The target is a phage tail assembly chaperone from an unclassified Psychrobacillus.

Target sequence: MNLLKKLLSTDLNVTKQVYIKRLDAVLTVKGITSSEFEEIQERATYYQGKGNKKTKKFEALQASHMTIAKCLIEPNLNNKEVLDAKSVEEGWQAVSKLFLPGEQELLETAIGECSGFVDGEVNTEEGVEEIKN

Starting minibinder: SRNREIARELVESVRESGGTDEELAEVLREALRDPRLSPEAREALESALAMVEGRVEEPDFDSDDPETAFRLARAGRRAYYRAARR

Structure prediction before any mutation:
Amino acid sequence: MNLLKKLLSTDLNVTKQVYIKRLDAVLTVKGITSSEFEEIQERATYYQGKGNKKTKKFEALQASHMTIAKCLIEPNLNNKEVLDAKSVEEGWQAVSKLFLPGEQELLETAIGECSGFVDGEVNTEEGVEEIKN
Amino acid sequence: SRNREIARELVESVRESGGTDEELAEVLREALRDPRLSPEAREALESALAMVEGRVEEPDFDSDDPETAFRLARAGRRAYYRAARR
């Protein structure tokens, strides 16, 4: 098989399923791209002060929620039904209204695995994983 | 670098949310136990921990890679929820 042909036919969007026991539901996430995360970093960075004495503040919680919302394929949190039901403007603002802290951790773990941040078992971690406590 | 700025701002953000340096240090130590960290992400997390523990005044690394940024943001989220739970 030609390597170039294999690269052209291979989907970059690795996905992983995540089981959330509280919901008795299986969710699907994708990995985050470098360009997607750069945009998140910019949007989660705020400047405090005026004039020549500005300092940067990076809102890590917002960045995490934006990453989760960006990478959740099912459910898609930027759906109008979700935005209206939770009275938010964007899906990332709904993350804390839909998921417990431990569930957010489970989603981030799966997203990191799909993003190639870990050497590993992406293709062998297709089973449902339970993280509680 | 962007990731160095994130590491420096992480401490300030947690403190503004009512978190303690000890809580952030604990989260960073837990993150460092992941054997799958890239060398670059490990260096960034170790540098952030050194800053939180008062061993350095500034993080001592340069990085723009997305894994490091992702792991630093995740550490911030984890620290935030520990502080909020109190």
């Amino acid at each position: 098989m030609n390597l170039l042909k294999k690269l052209l036919s291979t989907d970059l969007n690795v996905t992983k399923q995540v089981y959330i026991k509280r919901l008795d539901a299986v969710l699907t996430v994708k990995g985050i791209t470098s360009s997607e995360f750069e945009e998140i970093q910019e949007r989660a960075t705020y400047y405090q002060g005026k004039g020549n004495k500005k300092t940067k503040k990076f809102e890590a919680l917002q960045a995490s929620h934006m990453t989760i919302a960006k990478c959740l394929i099912e459910p898609n949190l930027n759906n109008k039904e979700v935005l209206d039901a939770k009275s938010v403007e964007e899906g990332w603002q709904a993350v804390s209204k839909l998921f417990l802290p431990g569930e957010q951790e489970l989603l981030e773990t799966a997203i990191g695995e799909c993003s190639g941040f870990v050497d590993g078992e992406v293709n062998t971690e297709e089973g449902v994983e339970e993280i509680k406590n | 670098s962007r990731n160095r700025e994130i590491a420096r701002e992480l401490v300030e953000s947690v403190r503004e949310s009512g978190g303690t340096d000890e809580e952030l240090a604990e989260v960073l130590r837990e993150a460092l136990r992941d054997p799958r960290l890239s060398p670059e992400a490990r260096e960034a997390l170790e540098s952030a921990l050194a800053m939180v523990e008062g061993r350095v005044e500034e993080p001592d690394f340069d990085s723009d890679d997305p894994e490091t940024a992702f792991r630093l943001a995740r550490a911030g989220r984890r620290a935030y929820y520990r502080a909020a739970r109190r």

All structures and effects on binding here are computational predictions, and none has been measured in an experiment.

## Design 1

Swapping in Arg2Leu, Arg74Lys and Tyr80Leu makes the modelled interaction much weaker than in the starting binder, our first template. In the template, Arg74 forms a salt bridge with target Glu105 and a hydrogen bond with target Thr109, while Tyr80 rests on target Leu61. Lysine keeps the charge but may not bridge both partners. The variant cannot be placed reliably, so its contacts are unknown.

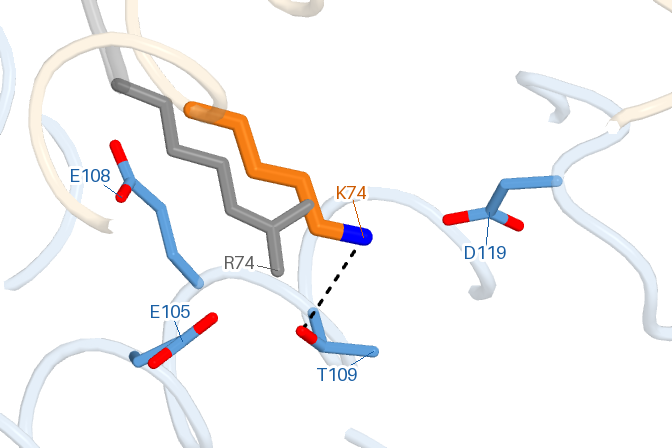
Arg74Lys, with the old side chain gray, the new one orange, and target residues including Glu105, Glu108 and Thr109 blue. Here and below, any dashes link polar atoms that lie close in one sampled model; only those that persist from model to model count as bonds in the text.

## Design 2

With Ile6Leu, Arg36Lys and Arg74Trp, the modelled interaction weakens sharply. No dependable pose emerges. Tryptophan cannot replace Arg74's salt bridge to target Glu105, a plausible cost, though the other swaps also alter residues at the interface, Ile6 at target Phe58 and Arg36 at target Glu113.

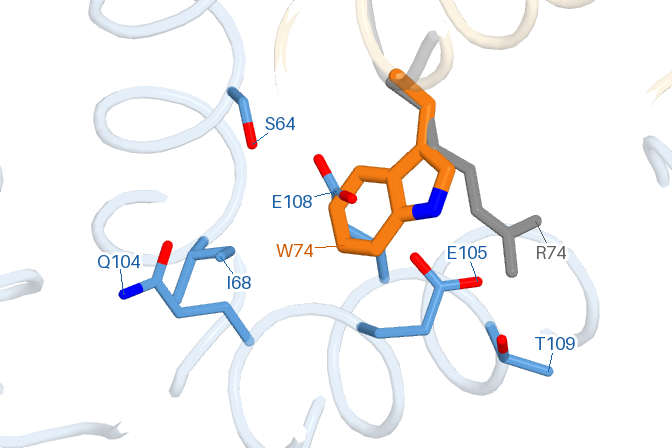
Arg74Trp laid onto the template's pose, near target Glu105, Glu108 and Thr109.

## Design 3

Arg2Asn, Ser13Asp and Arg77Leu give a far weaker modelled interaction, with no trustworthy pose. Binder Arg2 and Ser13 only graze the target, but Arg77 lies against its Leu61, hydrogen bonds to its Ser64 and pairs with its Glu105 and Glu108. Leucine can do none of that polar work, making it the likeliest cause.

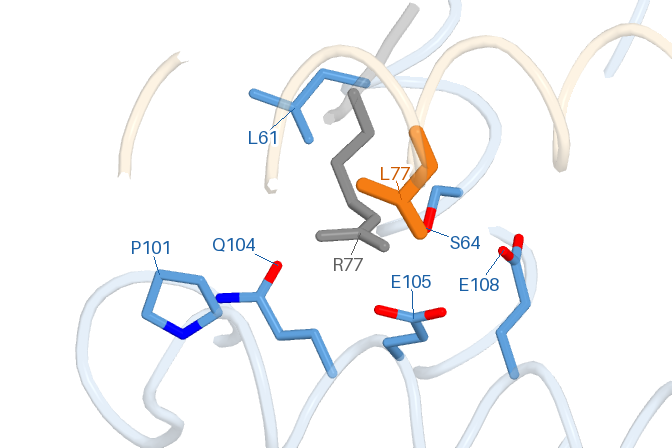
Arg77Leu among target Leu61, Ser64, Glu105 and Glu108.

## Design 4

This design carries Glu9Asp, Leu10Gln and Arg36Lys, and the modelled interaction gets weaker. The template's Glu9 lies along target Lys56 and Phe58, and its Arg36 reaches target Glu113 and Val118. Shorter side chains may reach these less well despite keeping their charges, but the new pose is too uncertain to tell.

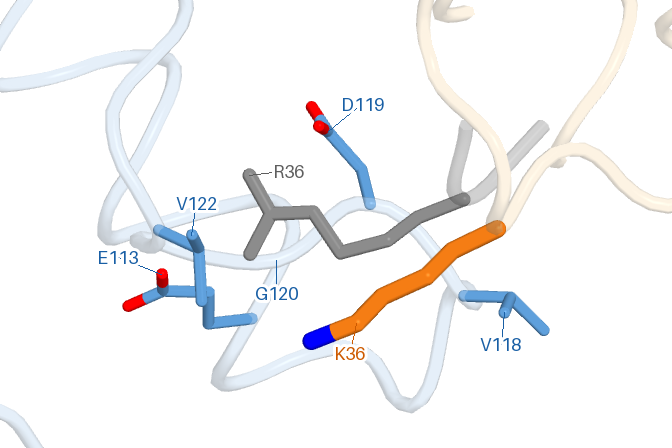
Arg36Lys beside target Glu113, Val118 and Asp119.

## Design 5

After Arg36Val, Tyr81Asp and Arg85Lys, the modelled interaction is much weaker, and the binder's placement is unclear. Valine cannot form the salt bridge to target Glu113. Aspartate removes a ring that sat against target Leu61, Pro101 and Gln104, on a side chain that hydrogen bonded to target His65 and Gln104. Either loss could matter.

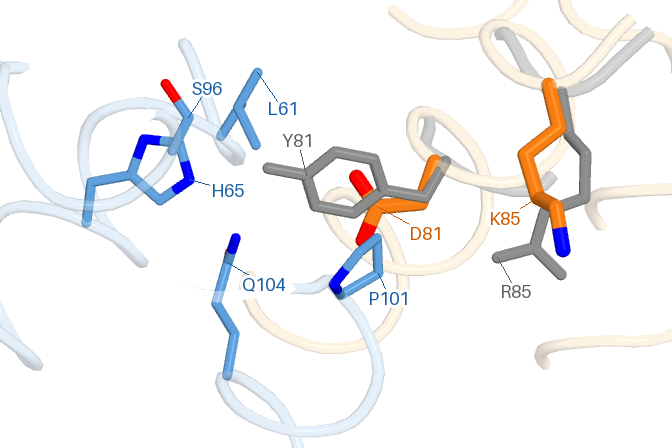
Tyr81Asp and Arg85Lys near target Leu61, His65, Pro101 and Gln104.

## Design 6

Pairing Glu9Met with Glu67Asp weakens the modelled interaction. Met9 still touches target Lys56 and Phe58, and Asp67 still touches target Phe117, so the contacts do not explain the decline.

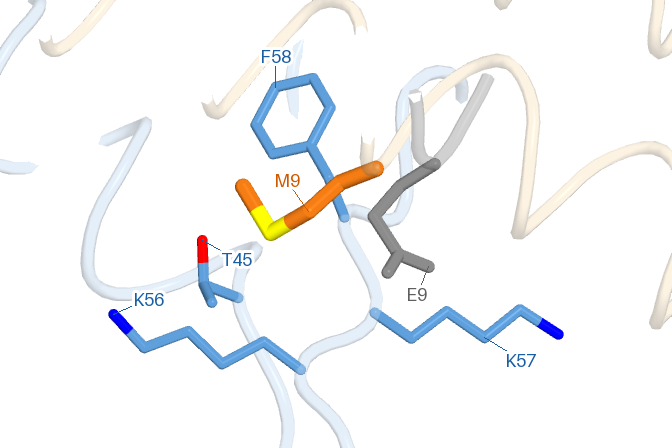
Glu9Met beside target Lys56, Lys57 and Phe58.

## Design 7

Leu24Ile, Ala73Ile and Tyr80Asn make the modelled interaction much stronger. Where binder Ala73 reached only target Phe58, isoleucine also meets target Phe37, Ala63 and Ser64. Filling this largely hydrophobic space probably drives the gain, although the swaps are not tested separately. Binder position 24 makes no lasting target contact, and Asn80 gives up the contact with target Leu61. All three swaps enter the template.

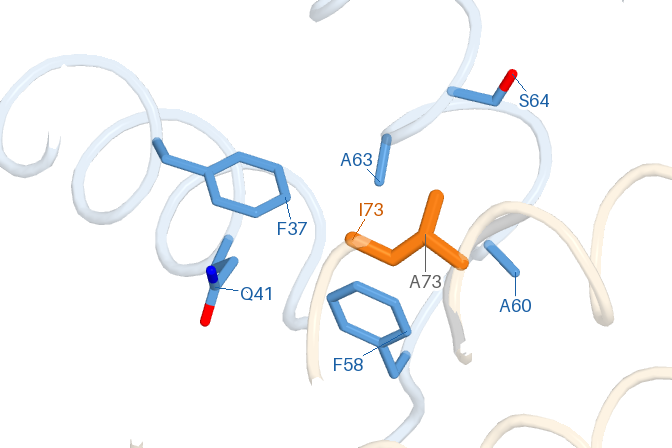
Ala73Ile among target Phe37, Phe58, Ala63 and Ser64.

## Design 8

Adding Glu26Ala, Pro35Glu and Tyr81Phe leaves the modelled interaction far weaker than the new template's. Only the last swap sits at the interface. Phe81 stays against target Pro101 and Gln104 but loses the hydrogen bonds to target His65 and Gln104, along with the contact to target Leu61. This suggests that tyrosine's hydroxyl anchors the ring, though the other swaps could act indirectly.

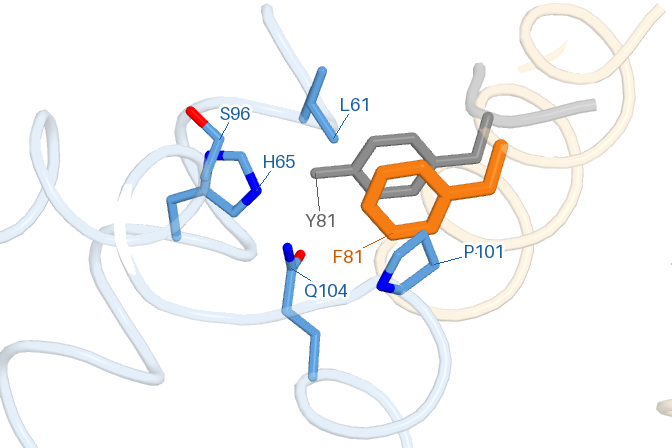
Tyr81Phe near target Leu61, His65, Pro101 and Gln104.

## Design 9

The swaps are Arg2Glu, Glu5Asp and Leu10Glu, and the modelled interaction becomes much weaker, without a reliable pose. Shortening binder Glu5 may disrupt its salt bridge to target Lys56. The others would put negative charge near target Glu38, which could repel it, and near target Ala60, which offers no countercharge.

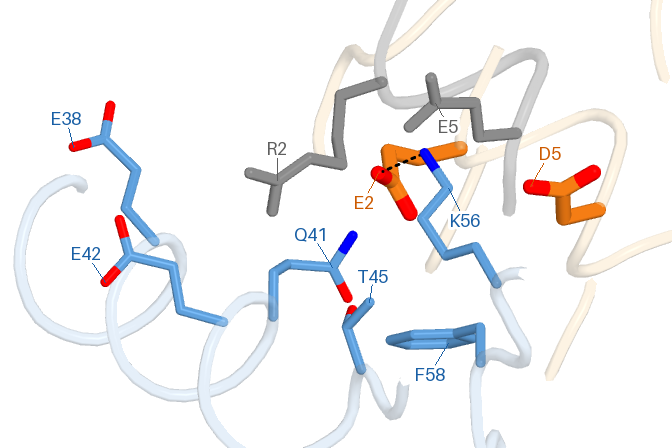
Arg2Glu and Glu5Asp near target Glu38, Gln41 and Lys56.

## Design 10

Together, Gly76Asn and Arg77Leu greatly weaken the modelled interaction. As in design 3, the pose is uncertain once Arg77 can no longer pair with target Glu105 and Glu108. The repeat points to that arginine, although Asn76 might also crowd target Ala60.

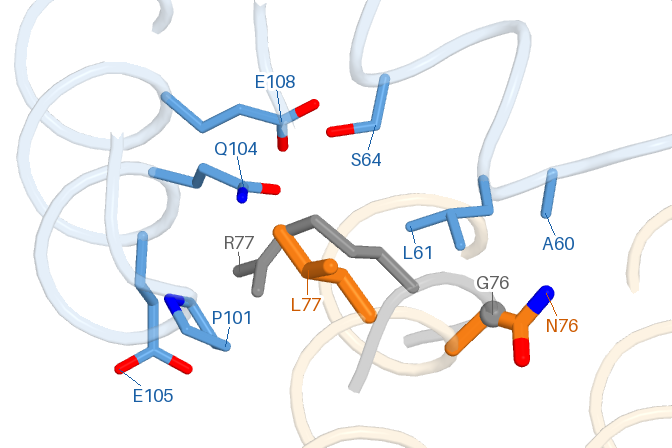
Arg77Leu and Gly76Asn near target Ala60, Leu61, Glu105 and Glu108.

## Design 11

Glu9Gln, Arg71Glu and Gly76Val produce a much weaker modelled interaction. Glu9 touched target Lys56, Lys57 and Phe58, whereas glutamine keeps only Lys57. Glu71 loses a glancing contact with target Phe117 and Val118. Val76 now presses on target Ala60, and binder Tyr81 loses its hydrogen bonds, so the added bulk may be shifting their shared helix.

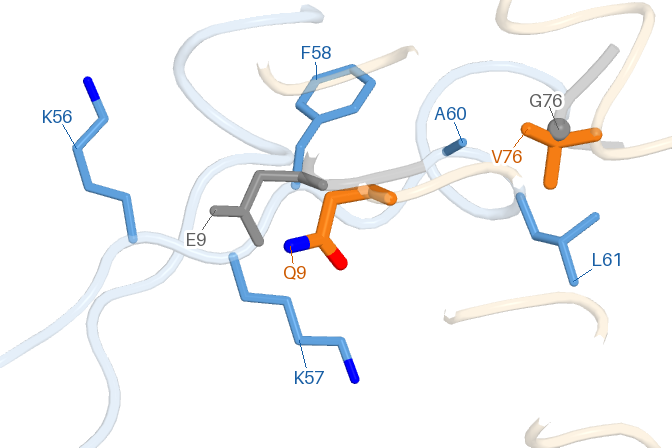
Glu9Gln and Gly76Val near target Lys56, Lys57, Phe58 and Ala60.

## Design 12

With Glu9Met and Asn80Met, the modelled interaction gets stronger. Met80 restores a hydrophobic contact with target Leu61, while Met9 keeps glutamate's partners, target Lys56, Lys57 and Phe58. Binder Ser13 also gains a hydrogen bond to the backbone of target Phe58. Since Glu9Met accompanied a decline in design 6, Met80 is the likelier contributor, though neither design isolates a swap. Both methionines join the template.

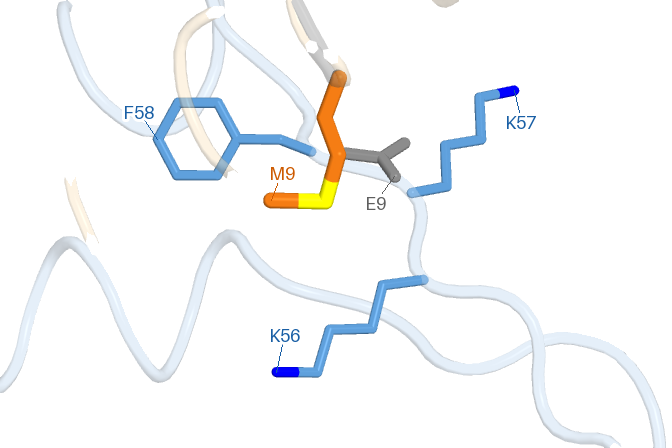
Glu9Met alongside target Lys56, Lys57 and Phe58.

## Design 13

Introducing Phe70Asp, Arg71Phe and Arg78Lys weakens the modelled interaction severely and leaves no credible pose. Binder Phe70 nestles among target Phe37, Glu108, Gly112 and Phe117. Aspartate would put a negative charge between aromatic rings and beside another acid, probably at a high cost. Lys78 may also alter the salt bridge to target Glu105.

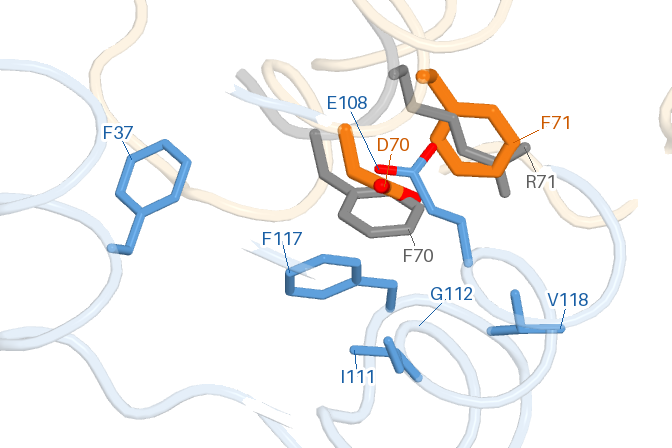
Phe70Asp and Arg71Phe near target Phe37, Glu108, Gly112 and Phe117.

## Design 14

Met9Leu plus Ala69His yields a weaker modelled interaction. Leu9 loses touch with target Lys57. His69 keeps alanine's contact with target Phe37 and adds a hydrogen bond to target Gln41, but binder Ile73 loses target Phe37 and binder Arg74 loses its salt bridge to target Glu108. The new bond may not repay the disturbance nearby.

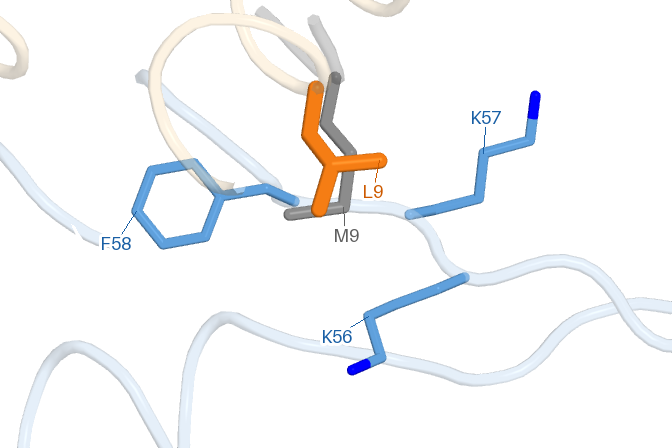
Met9Leu beside target Lys56, Lys57 and Phe58.

## Design 15

This design combines Ile6Leu, Gly19Leu and Pro66Asn, and the modelled interaction grows stronger. Pro66 touched only target Phe117. Asparagine keeps that contact, adds target Phe37 and hydrogen bonds to target Ser34, which proline's side chain cannot do. Leu6 retains target Phe58 but loses target Gln41, and Leu19 has no consistent target partner.

Elsewhere, binder Arg36 gains a salt bridge to target Glu113 and a backbone hydrogen bond with target Asp119. Asn66 offers the most direct explanation, but it is not tested alone. All three swaps carry into the template.

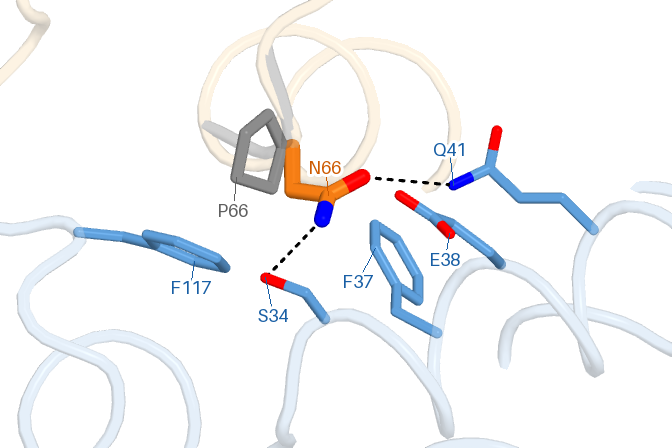
Pro66Asn among target Ser34, Phe37 and Phe117.

## Design 16

Val14Met and Asn66Asp leave the modelled interaction essentially unchanged. Binder position 14 has no lasting target contact either way, and Asp66 preserves the hydrogen bond to target Ser34 and the contacts with target Phe37 and Phe117. The site seems to accept either small polar side chain. The template stays as it is.

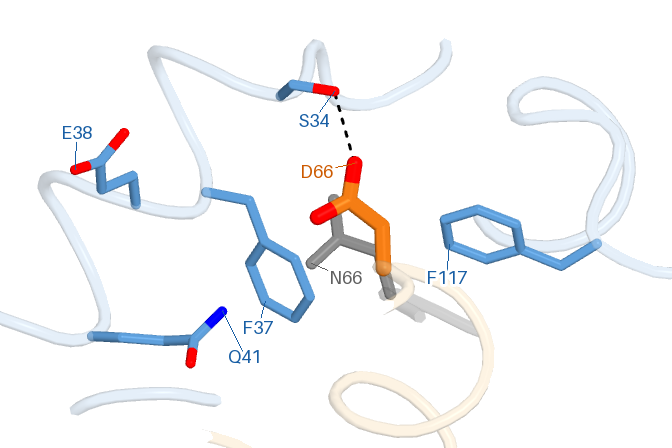
Asn66Asp among target Ser34, Phe37 and Phe117.

## What the target wants

Design 15 is the best overall, with a much stronger modelled interaction than the start. It carries Ile6Leu, Glu9Met, Gly19Leu, Leu24Ile, Pro66Asn, Ala73Ile and Tyr80Met.

Final sequence: SRNRELARMLVESVRESGLTDEEIAEVLREALRDPRLSPEAREALESALAMVEGRVEEPDFDSDDNETAFRLIRAGRRAMYRAARR

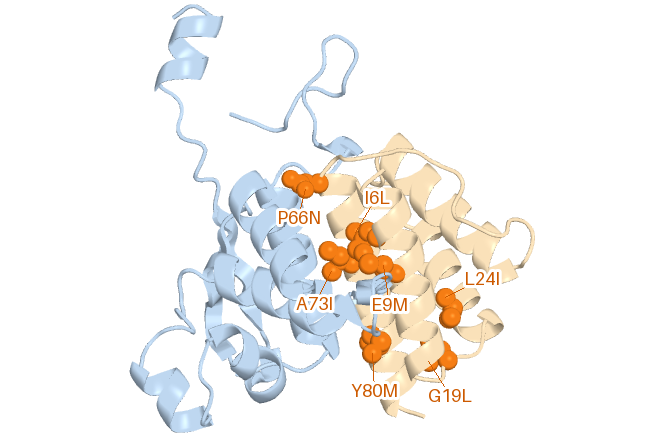
The final complex, with the target pale blue, the binder pale orange and the side chains that differ from the start as orange spheres.

The predictions favor an interface carried by the binder's fourth helix, though the grouped swaps make each preference an inference. Its hydrophobic center is Phe70 against target Phe37 and Phe117, and Ile73 against target Phe37 and Phe58, with Met80 covering target Leu61. Alongside, binder arginines 74, 77 and 78 meet the acidic patch of target Glu105 and Glu108. Hydrogen bonds secure both ends: asparagine or aspartate at binder position 66 to target Ser34, and binder Tyr81 to target His65 and Gln104.

In support, the binder's first helix lays nonpolar Leu6, Met9 and Leu10 around target Phe58, while its Glu5 and Glu16 pair with target Lys56 and Lys57. From a loop, binder Arg36 reaches target Glu113.

The predictions disfavor replacing the interface arginines, even with lysine, removing Tyr81's hydroxyl, or putting acids at binder positions 10 and 70. They also favor adding bulk only where there appears to be room: a larger hydrophobic side chain at binder position 73, with Ala69 and Gly76 kept small.